Nanobody edits against a DUF5618 domain-containing protein

Target, a DUF5618 domain-containing protein from Cytophagales: MDNYQEITRYLDNAREILSTKANKEGQFYKDIKYVQMASGTAYNAALMIADEYLRKKEGAKFTKPNSIDEYRVRLNKHNKTLLAYLNRAYDMLHLAGYYHGTPSVGTIKQGMEAAQKMLALIEH

Starting binder, a 116-residue nanobody (VHH): QLQLVESGGGLVQAGGSMRLSCAASGSISGYFMGWHRQAPGKQRELVAAIFGRVTFYDDSVKGRFTISRDNTKNTVYLQMNSLKVEDTAVYYCARLGGPYGGLDYWGQGTQVTVSS

Here is the predicted structure of the unmutated complex.
């Protein structure tokens, strides 16, 4: 399975959990456990996208970053737009969604869109 | 048809440990796998889930329960430590539906009883 197929599987599974398990009512999710599950999965996809981008740009020198700060430094050298979307995914999916369990549909939607924008940027 | 078979349940004293296993008749790779439980008079609740590198735990079990899986054996595990009487329930293994509208699949459940 290539890395793009795995990234897509993570994002698709995150969306499925949000739509079928998280119990959206208006602007709020009611089942926070599934929001946390989906957010962690989507944030991991965002990191996998960043890994693919850096692997392509750095070639043989590539090593997987060990922290968000390392992603920030290395992406800033190559693609500030991709970095901006990663930061949004970090805030909305990793912190608000996964760690804090936000019920906000809008917050999670922004995070999911950021991850999708990251994928679109690297598919070309 | 995917079949899920739980094993490992039984009677244990409070403070004890128990490991549940869930054998799948087909691939579990690429799906959320979850352990749910249903205590008497309560609704079934998600206890732990795993997908790829991501794990999730209900607050009531964090630090005490560990979900893991072995994709080569199509098996999911739930290691339960420091068991409490309130952990008494029927535990169900589930493969949660995928992005193509797939059905959730549930096992028959295994009883865990924690005595004081």
């Amino acid at each position: 399975m290539d890395n793009y197929q795995e990234i897509t599987r993570y994002l698709d599974n995150a969306r499925e959990i949000l739509s079928t398990k998280a119990n959206k009512e208006g602007q709020f999710y009611k089942d926070i456990k599934y929001v946390q599950m989906a957010s962690g999965t989507a944030y991991n996809a965002a990191l996998m996208i960043a890994d693919e981008y850096l692997r392509k740009k750095e070639g043989a020198k590539f090593t997987k970053p060990n922290s968000i700060d390392e992603y920030r430094v290395r992406l800033n050298k190559h693609n500030k737009t991709l970095l901006a979307y990663l930061n949004r995914a970090y805030d909305m999916l990793h912190l608000a969604g996964y760690y804090h369990g936000t019920p906000s549909v809008g917050t999670i939607k922004q995070g999911m869109e950021a991850a999708q924008k990251m994928l679109a940027l690297i598919e070309h | 048809q995917l079949q899920l078979v739980e094993s490992g349940g039984g009677l244990v004293q409070a403070g004890g440990s128990m490991r549940l296993s869930c054998a799948a008749s087909g691939s579990i790779s690429g799906y959320f796998m979850g352990w749910h439980r249903q205590a008497p008079g309560k609704q079934r609740e998600l206890v732990a889930a795993i997908f790829g590198r991501v794990t999730f735990y209900d607050d009531s079990v964090k630090g005490r329960f560990t979900i893991s899986r072995d994709n080569t054996k199509n098996t999911v595990y739930l290691q339960m430590n420091s068991l409490k009487v309130e952990d008494t329930a029927v535990y169900y293994c589930a493969r949660l539906g995928g992005p193509y509208g797939g059905l959730d699949y549930w096992g028959q459940g295994t009883q865990v009883t924690v005595s004081s």

The site is helical. The target offers nonpolar surface at Y10, I17, Y34 and M37, alongside polar N13, T41 and N44 and charged E16, K21 and K33. The starting binder meets it with all three CDR loops and part of its framework. Numbering is sequential along each chain and follows no antibody scheme.

All structures here are computed, and each edit's effect is inferred from a model's assessment of the interface, not measured. Each trial alters the baseline, meaning the best design so far, and only improvements are carried forward.

Trial 1. Good or bad for binding: F56→S? Prediction: bad. In the baseline, this CDR2 phenylalanine rests against target K33, Q36 and M37. With serine, the model cannot place the binder reliably. A small hydroxyl side chain probably cannot replace a ring that covers methionine and the hydrocarbon stem of lysine.

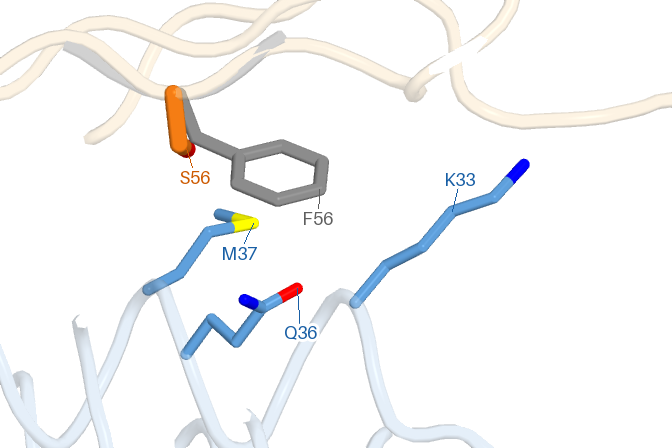
F56→S laid onto the baseline pose, with the old side chain gray, the new one orange, and target K33, Q36 and M37 blue. Here and below, any dashes link polar atoms that lie close in one sampled model; the description keeps to bonds found in a majority of the models.

Trial 2. What is your verdict on P99→T: a help, a hindrance, or neither for binding the target? Prediction: a help. The CDR3 proline lies against target D12 and N13, whereas threonine makes a backbone hydrogen bond to target E16. Removing proline's ring may let the loop settle more comfortably. T99 joins the baseline.

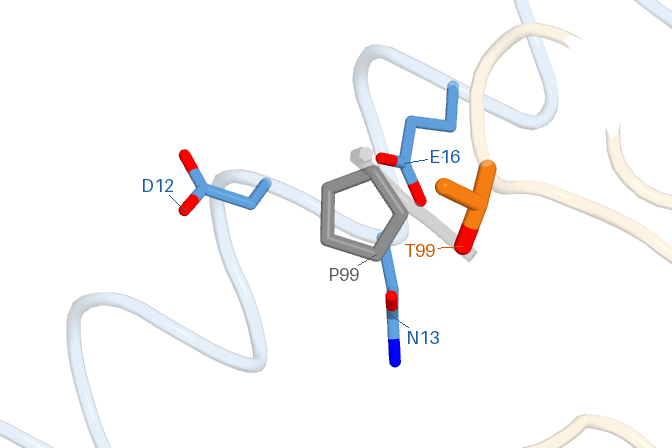
P99→T beside target D12, N13 and E16.

Trial 3. Is G52→H an upgrade? Prediction: no, a large downgrade. This CDR2 glycine only grazes target Y10, yet histidine leaves the binding arrangement uncertain. Glycine allows backbone angles that other residues resist, so its value may lie in shaping the loop.

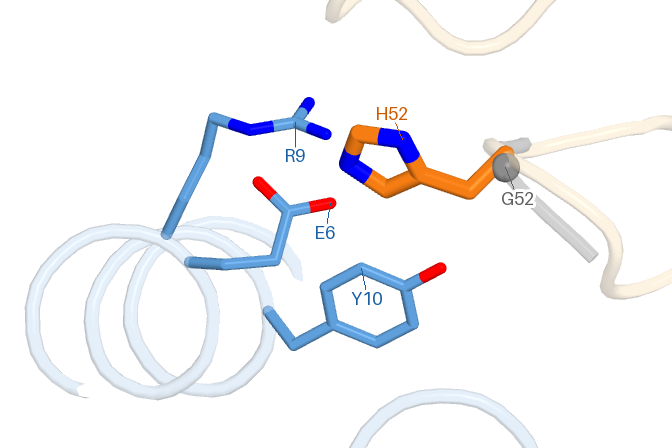
G52→H laid onto the baseline pose, near target E6, R9 and Y10.

Trial 4. Good or bad for binding: A49→W? Prediction: very bad. The alanine in CDR2 sits against target M37, and the tryptophan variant finds no dependable fit. A space suited to a methyl group probably has no room for a double ring, however hydrophobic.

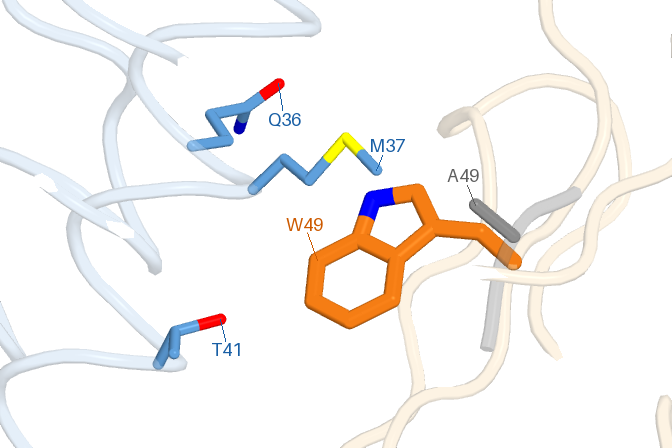
A49→W with target Q36, M37 and T41.

Trial 5. Would you call R53→P a help, a hindrance, or neither? Prediction: a help. The CDR2 arginine makes a backbone hydrogen bond to target Y10 but brings positive charge near target K64. Proline nestles against Y10 instead, plausibly relieving repulsion and steadying the turn. Binder F32 gains contact with target N13, while binder T99 meets target D12 and shifts its backbone bond from target E16 to N13. P53 is kept.

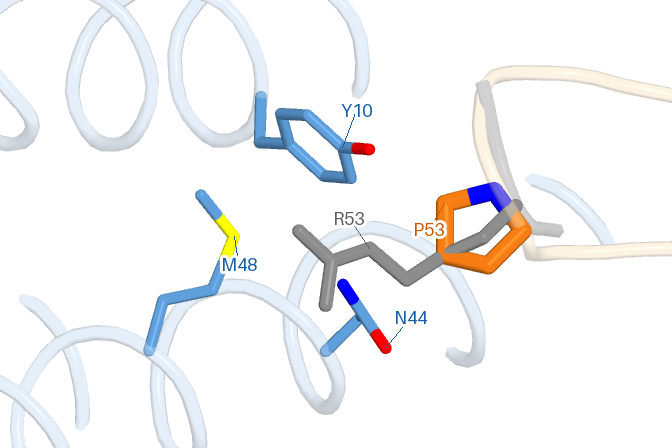
R53→P with target Y10, N44 and M48.

Trial 6. Is V54→Y an upgrade? Prediction: no, a steep downgrade. This CDR2 valine fits against target G40, T41 and N44, and tyrosine yields no trustworthy complex. A glycine in a helix lets a partner approach closely, which probably suits a compact side chain better than a long aromatic one.

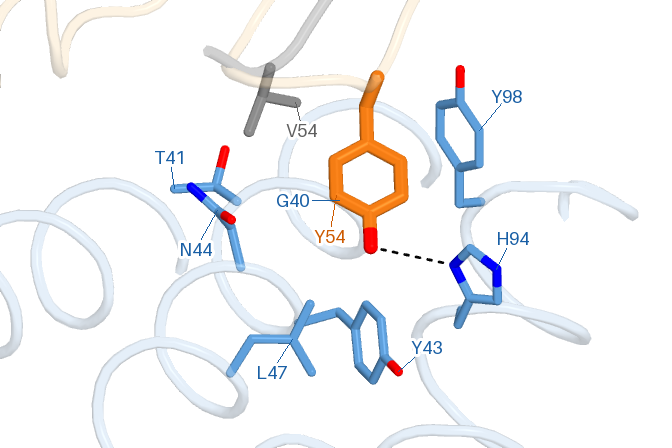
V54→Y among target residues including G40, T41 and N44.

Trial 7. Good or bad for binding: F51→L/G52→D? Prediction: very bad. In CDR2, F51 spans target Y10, N13 and T41, while its glycine neighbor brushes Y10. The variant has no reliable placement. Losing the ring, restricting the backbone or adding charge could each be responsible, and this pair cannot separate them.

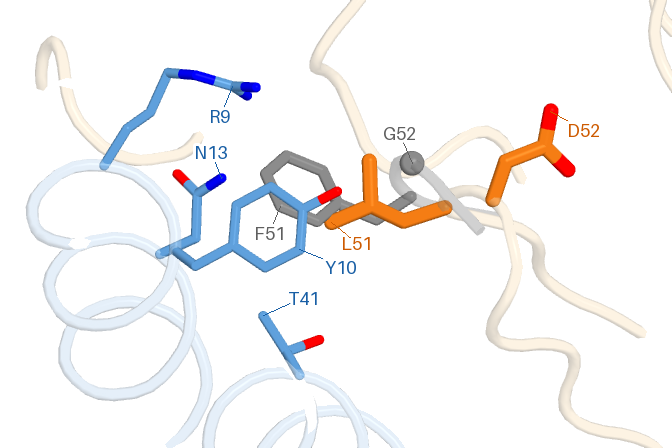
F51→L/G52→D with target R9, Y10, N13 and T41.

Trial 8. Your verdict on Y31→G/P53→Y: a help, a hindrance, or neither? Prediction: a hindrance. CDR1 position 31 exchanges a faint touch on target R9 for one on N13. Binder position 53 trades packing against target Y10 for a backbone hydrogen bond. The backbone bond to target R9 passes from binder G30 to S29. Binder F32 loses target N13, and binder H36 loses its hydrogen bond to target Y34. These losses may matter, but neither edit can be singled out.

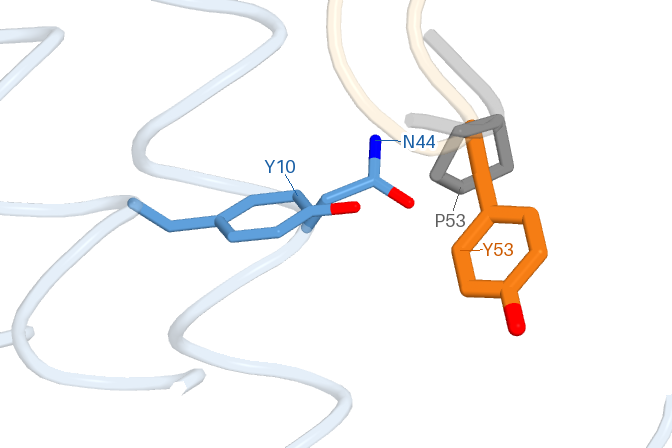
P53→Y beside target Y10 and N44.

Trial 9. Is F51→I an upgrade? Prediction: no, a large downgrade. Isoleucine still reaches target Y10, N13 and T41, and binder P53 gains target N44. However, framework E45 loses its salt bridge to target K33, framework L46 loses its packing there, and binder G30 loses its backbone bond to target R9. Replacing a flat ring with a branched chain may shift how the whole binder sits.

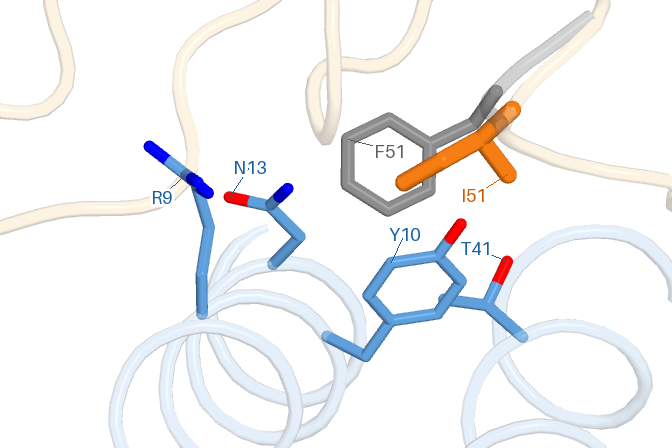
F51→I with target R9, Y10, N13 and T41.

Trial 10. Good or bad for binding: Y100→S/L103→E? Prediction: good. In CDR3, Y100 skims target D12 and its replacement skims target E16. Neither residue at binder position 103 holds a steady contact, and binder G30 loses its backbone bond to target R9. The contacts do not explain the gain. Both edits enter the baseline, with neither credited alone.

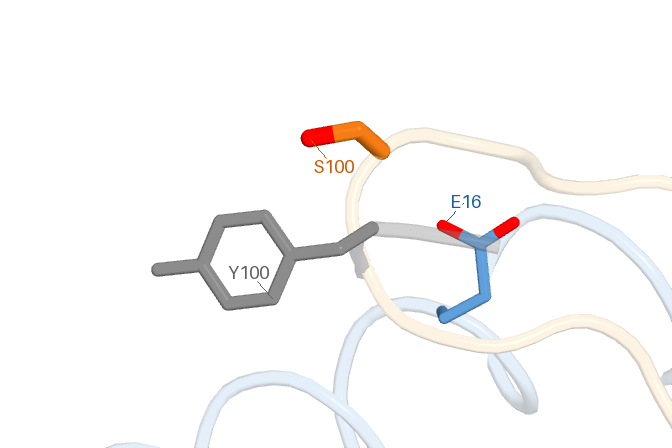
Y100→S near target E16, with the old binder laid onto the new pose.

Trial 11. How do you judge P53→E/L96→Y: a help, a hindrance, or neither? Prediction: a major hindrance. Glutamate only grazes target Y10, where proline sits snugly, while either residue at CDR3 position 96 leans on target K21. Target K33 loses its salt bridge with binder E45 and its packing with binder D58. A looser hold at both Y10 and K33 could account for the decline, though each edit's share is unknown.

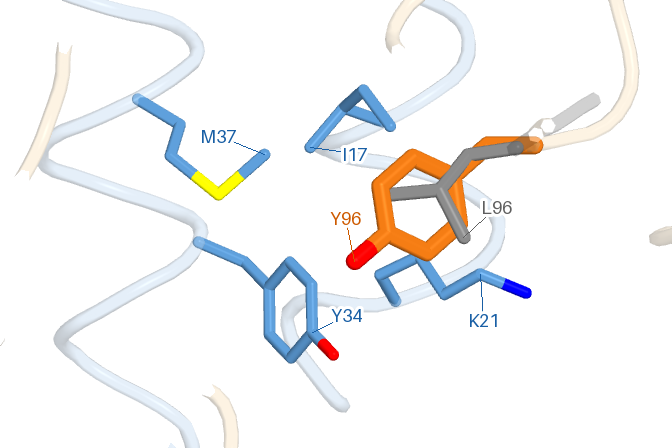
L96→Y with target I17, K21, Y34 and M37.

Trial 12. Is F51→D an upgrade? Prediction: no, a severe downgrade. Aspartate forms a salt bridge with target R9 and a hydrogen bond to N13, and still meets Y10. It gives up target T41, and binder T99 loses target D12. The new polar bonds probably cannot repay the loss of the ring and the cost of stripping water from a charge.

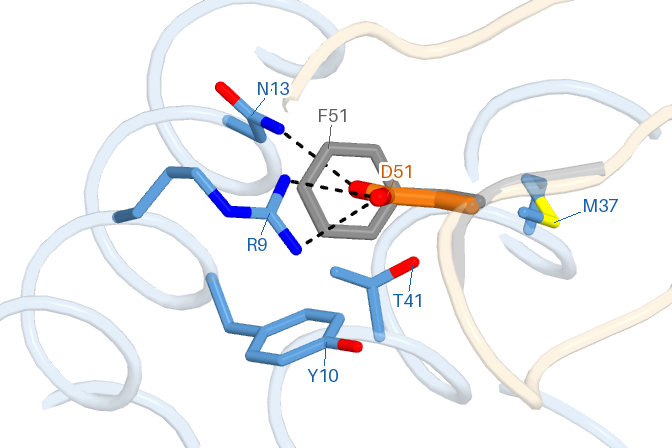
F51→D with target R9, Y10, N13, M37 and T41.

Trial 13. Good or bad for binding: F56→N/S100→R? Prediction: very bad. The edits remove the ring lying across target K33, Q36 and M37 and put a long cation where serine brushes target E16. No convincing pose emerges. Trial 1 makes the missing ring a reasonable suspect, but arginine may contribute.

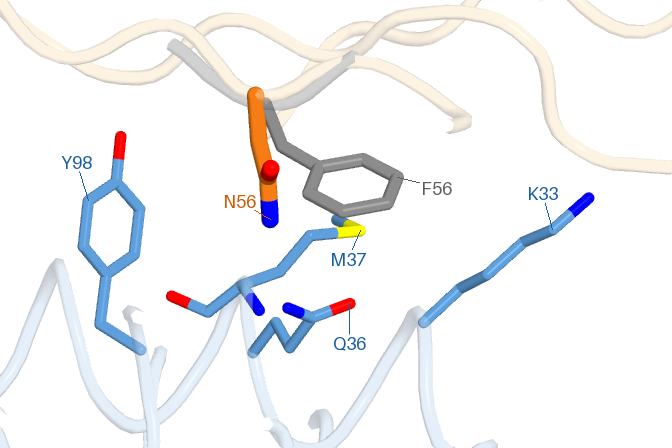
F56→N laid onto the baseline pose, near target K33, Q36, M37 and Y98.

Trial 14. On the baseline that now carries S100 and E103, is F51→I a help, a hindrance, or neither? Prediction: a hindrance. Isoleucine keeps target N13 and T41 but loses Y10. Binder G30 gains a backbone bond to target N13, and binder P53 reaches target N44, without making up the difference. The lost contacts differ from those in trial 9, suggesting that the missing phenyl ring is the common problem.

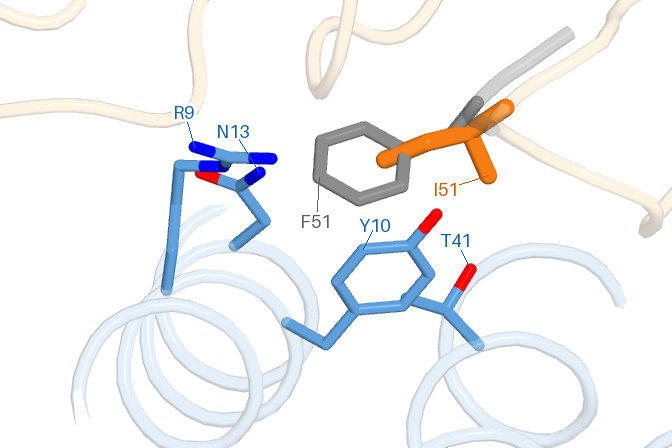
F51→I beside target R9, Y10, N13 and T41.

Trial 15. Is G30→N/G52→F an upgrade? Prediction: no, a large downgrade. Both glycines touch the target only lightly. In CDR1, N30 lies against target R9, hydrogen-bonds to it and makes a backbone bond to target N13. Binder F52 makes a backbone bond to target Y10, while binder F51 and P53 gain target R9 and N44, respectively. These additions do not explain the drop. Backbone strain from replacing either glycine is one possibility.

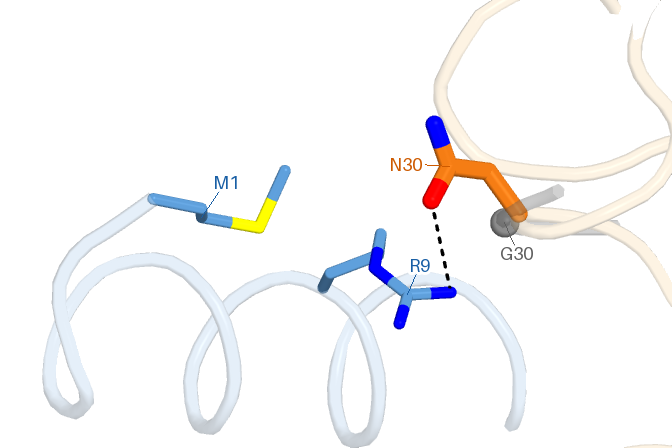
G30→N near target M1 and R9.

Trial 16. Good or bad for binding: F32→R/G98→Y? Prediction: very bad. F32 in CDR1 covers target N13, I17, M37 and T41, while G98 in CDR3 skims target N13 and E16. The variant cannot be positioned with confidence. Charge on a largely nonpolar patch, crowding in CDR3, or both may be responsible.

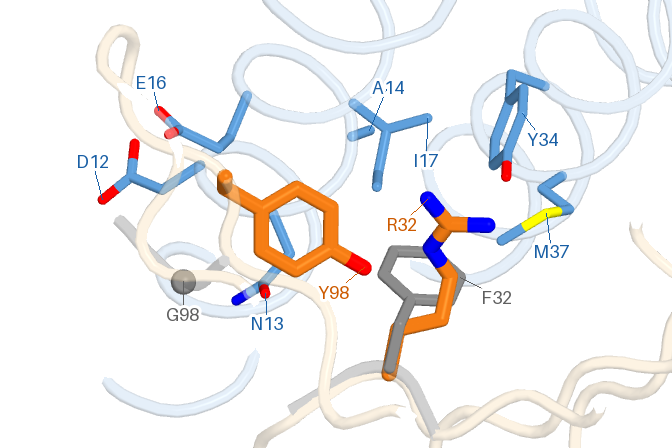
F32→R/G98→Y laid onto the baseline pose, near target residues including N13, E16, I17 and M37.

Trial 17. What is your verdict on G101→N: a help, a hindrance, or neither? Prediction: a help. The CDR3 glycine makes a backbone hydrogen bond to target E16. Asparagine has no lasting target contact, but binder G98 takes over the bond to E16. The benefit may therefore be indirect, through loop shape. N101 joins the baseline.

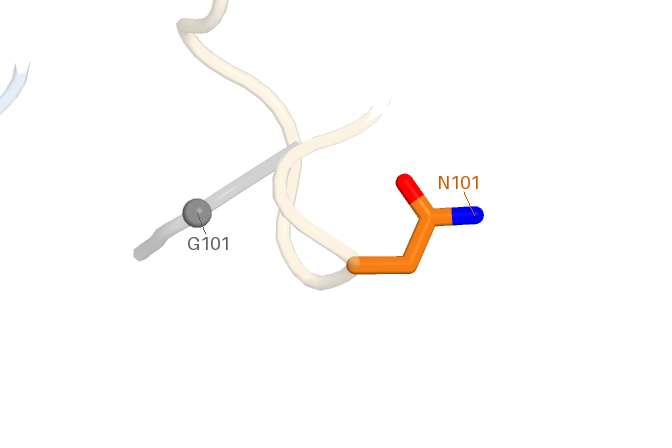
G101→N with the old binder laid onto the new pose and no target residue close enough to draw.

Trial 18. Is F32→L/V54→I an upgrade? Prediction: no, a sharp downgrade. Binder F32 spans target N13, I17, M37 and T41, and binder V54 sits against target G40 and N44. Both replacements remain hydrophobic, yet the model settles on no reliable arrangement. Exact shape probably matters at one or both positions.

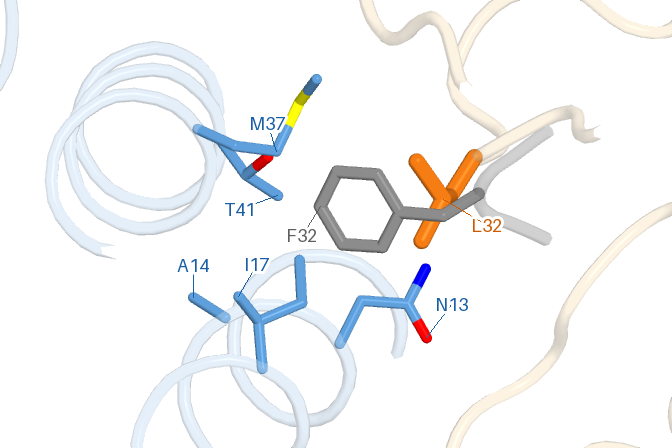
F32→L with target N13, A14, I17, M37 and T41.

Trial 19. Good or bad for binding: T99→P? Prediction: very bad. Threonine now only brushes target E16, whereas proline presses against E16 and T20. Binder S100 gains a backbone bond to target E16 as binder G98 loses its own, and binder N101 hydrogen-bonds to target N13 and E16. The added contacts do not explain the result. Together with trial 2, it suggests that proline constrains CDR3 unfavorably, and T99 stays.

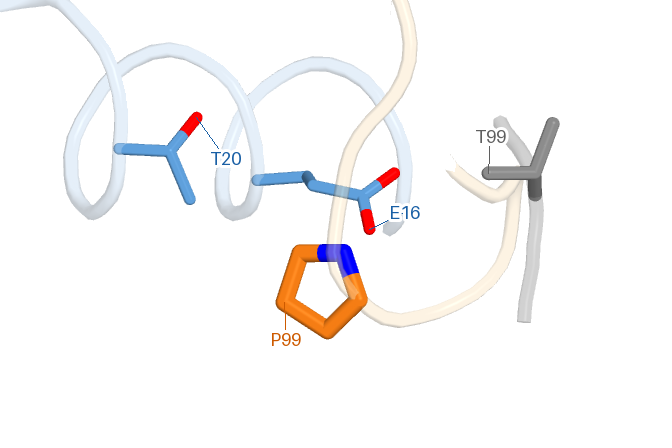
T99→P near target E16 and T20, with the old binder laid onto the new pose.

The best design overall comes from trial 17 and carries R53→P/P99→T/Y100→S/G101→N/L103→E. Its interface is modelled with confidence and predicted to be far better than that of the starting design.

Final sequence: QLQLVESGGGLVQAGGSMRLSCAASGSISGYFMGWHRQAPGKQRELVAAIFGPVTFYDDSVKGRFTISRDNTKNTVYLQMNSLKVEDTAVYYCARLGGTSNGEDYWGQGTQVTVSS

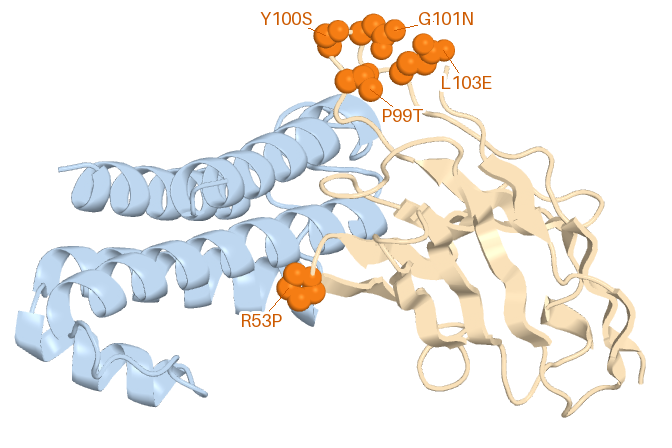
The whole final complex, with the target pale blue, the binder pale orange and the side chains that differ from the start as orange spheres.

For this target, the predictions favor a closely fitted hydrophobic center. Binder F32 covers target I17 and M37, binder F51 lies across target Y10, N13 and T41, and binder F56 covers target K33, Q36 and M37. Around these rings they favor compact binder residues: alanine at 49, glycine at 52, proline at 53 and valine at 54. The case for F32 is less direct, since it is only edited alongside another position.

The favored design also retains polar anchors. Target K33 forms salt bridges with binder E45 and D58 and a backbone bond with binder L46. Binder D104 pairs with target K21, binder H36 hydrogen-bonds to target Y34, and binder T55 makes a backbone bond to target Y98. None of these is tested by an edit. In CDR3, the predictions favor polar T99, N101 and the S100/E103 pair, which make little direct contact, with binder G98 bonding to target E16.

The predictions argue against replacing the central phenylalanines, adding bulk at binder positions 49, 52 or 54, and restoring proline at 99. They also warn against judging an edit by its new bonds alone, since several variants gain contacts and still fare much worse.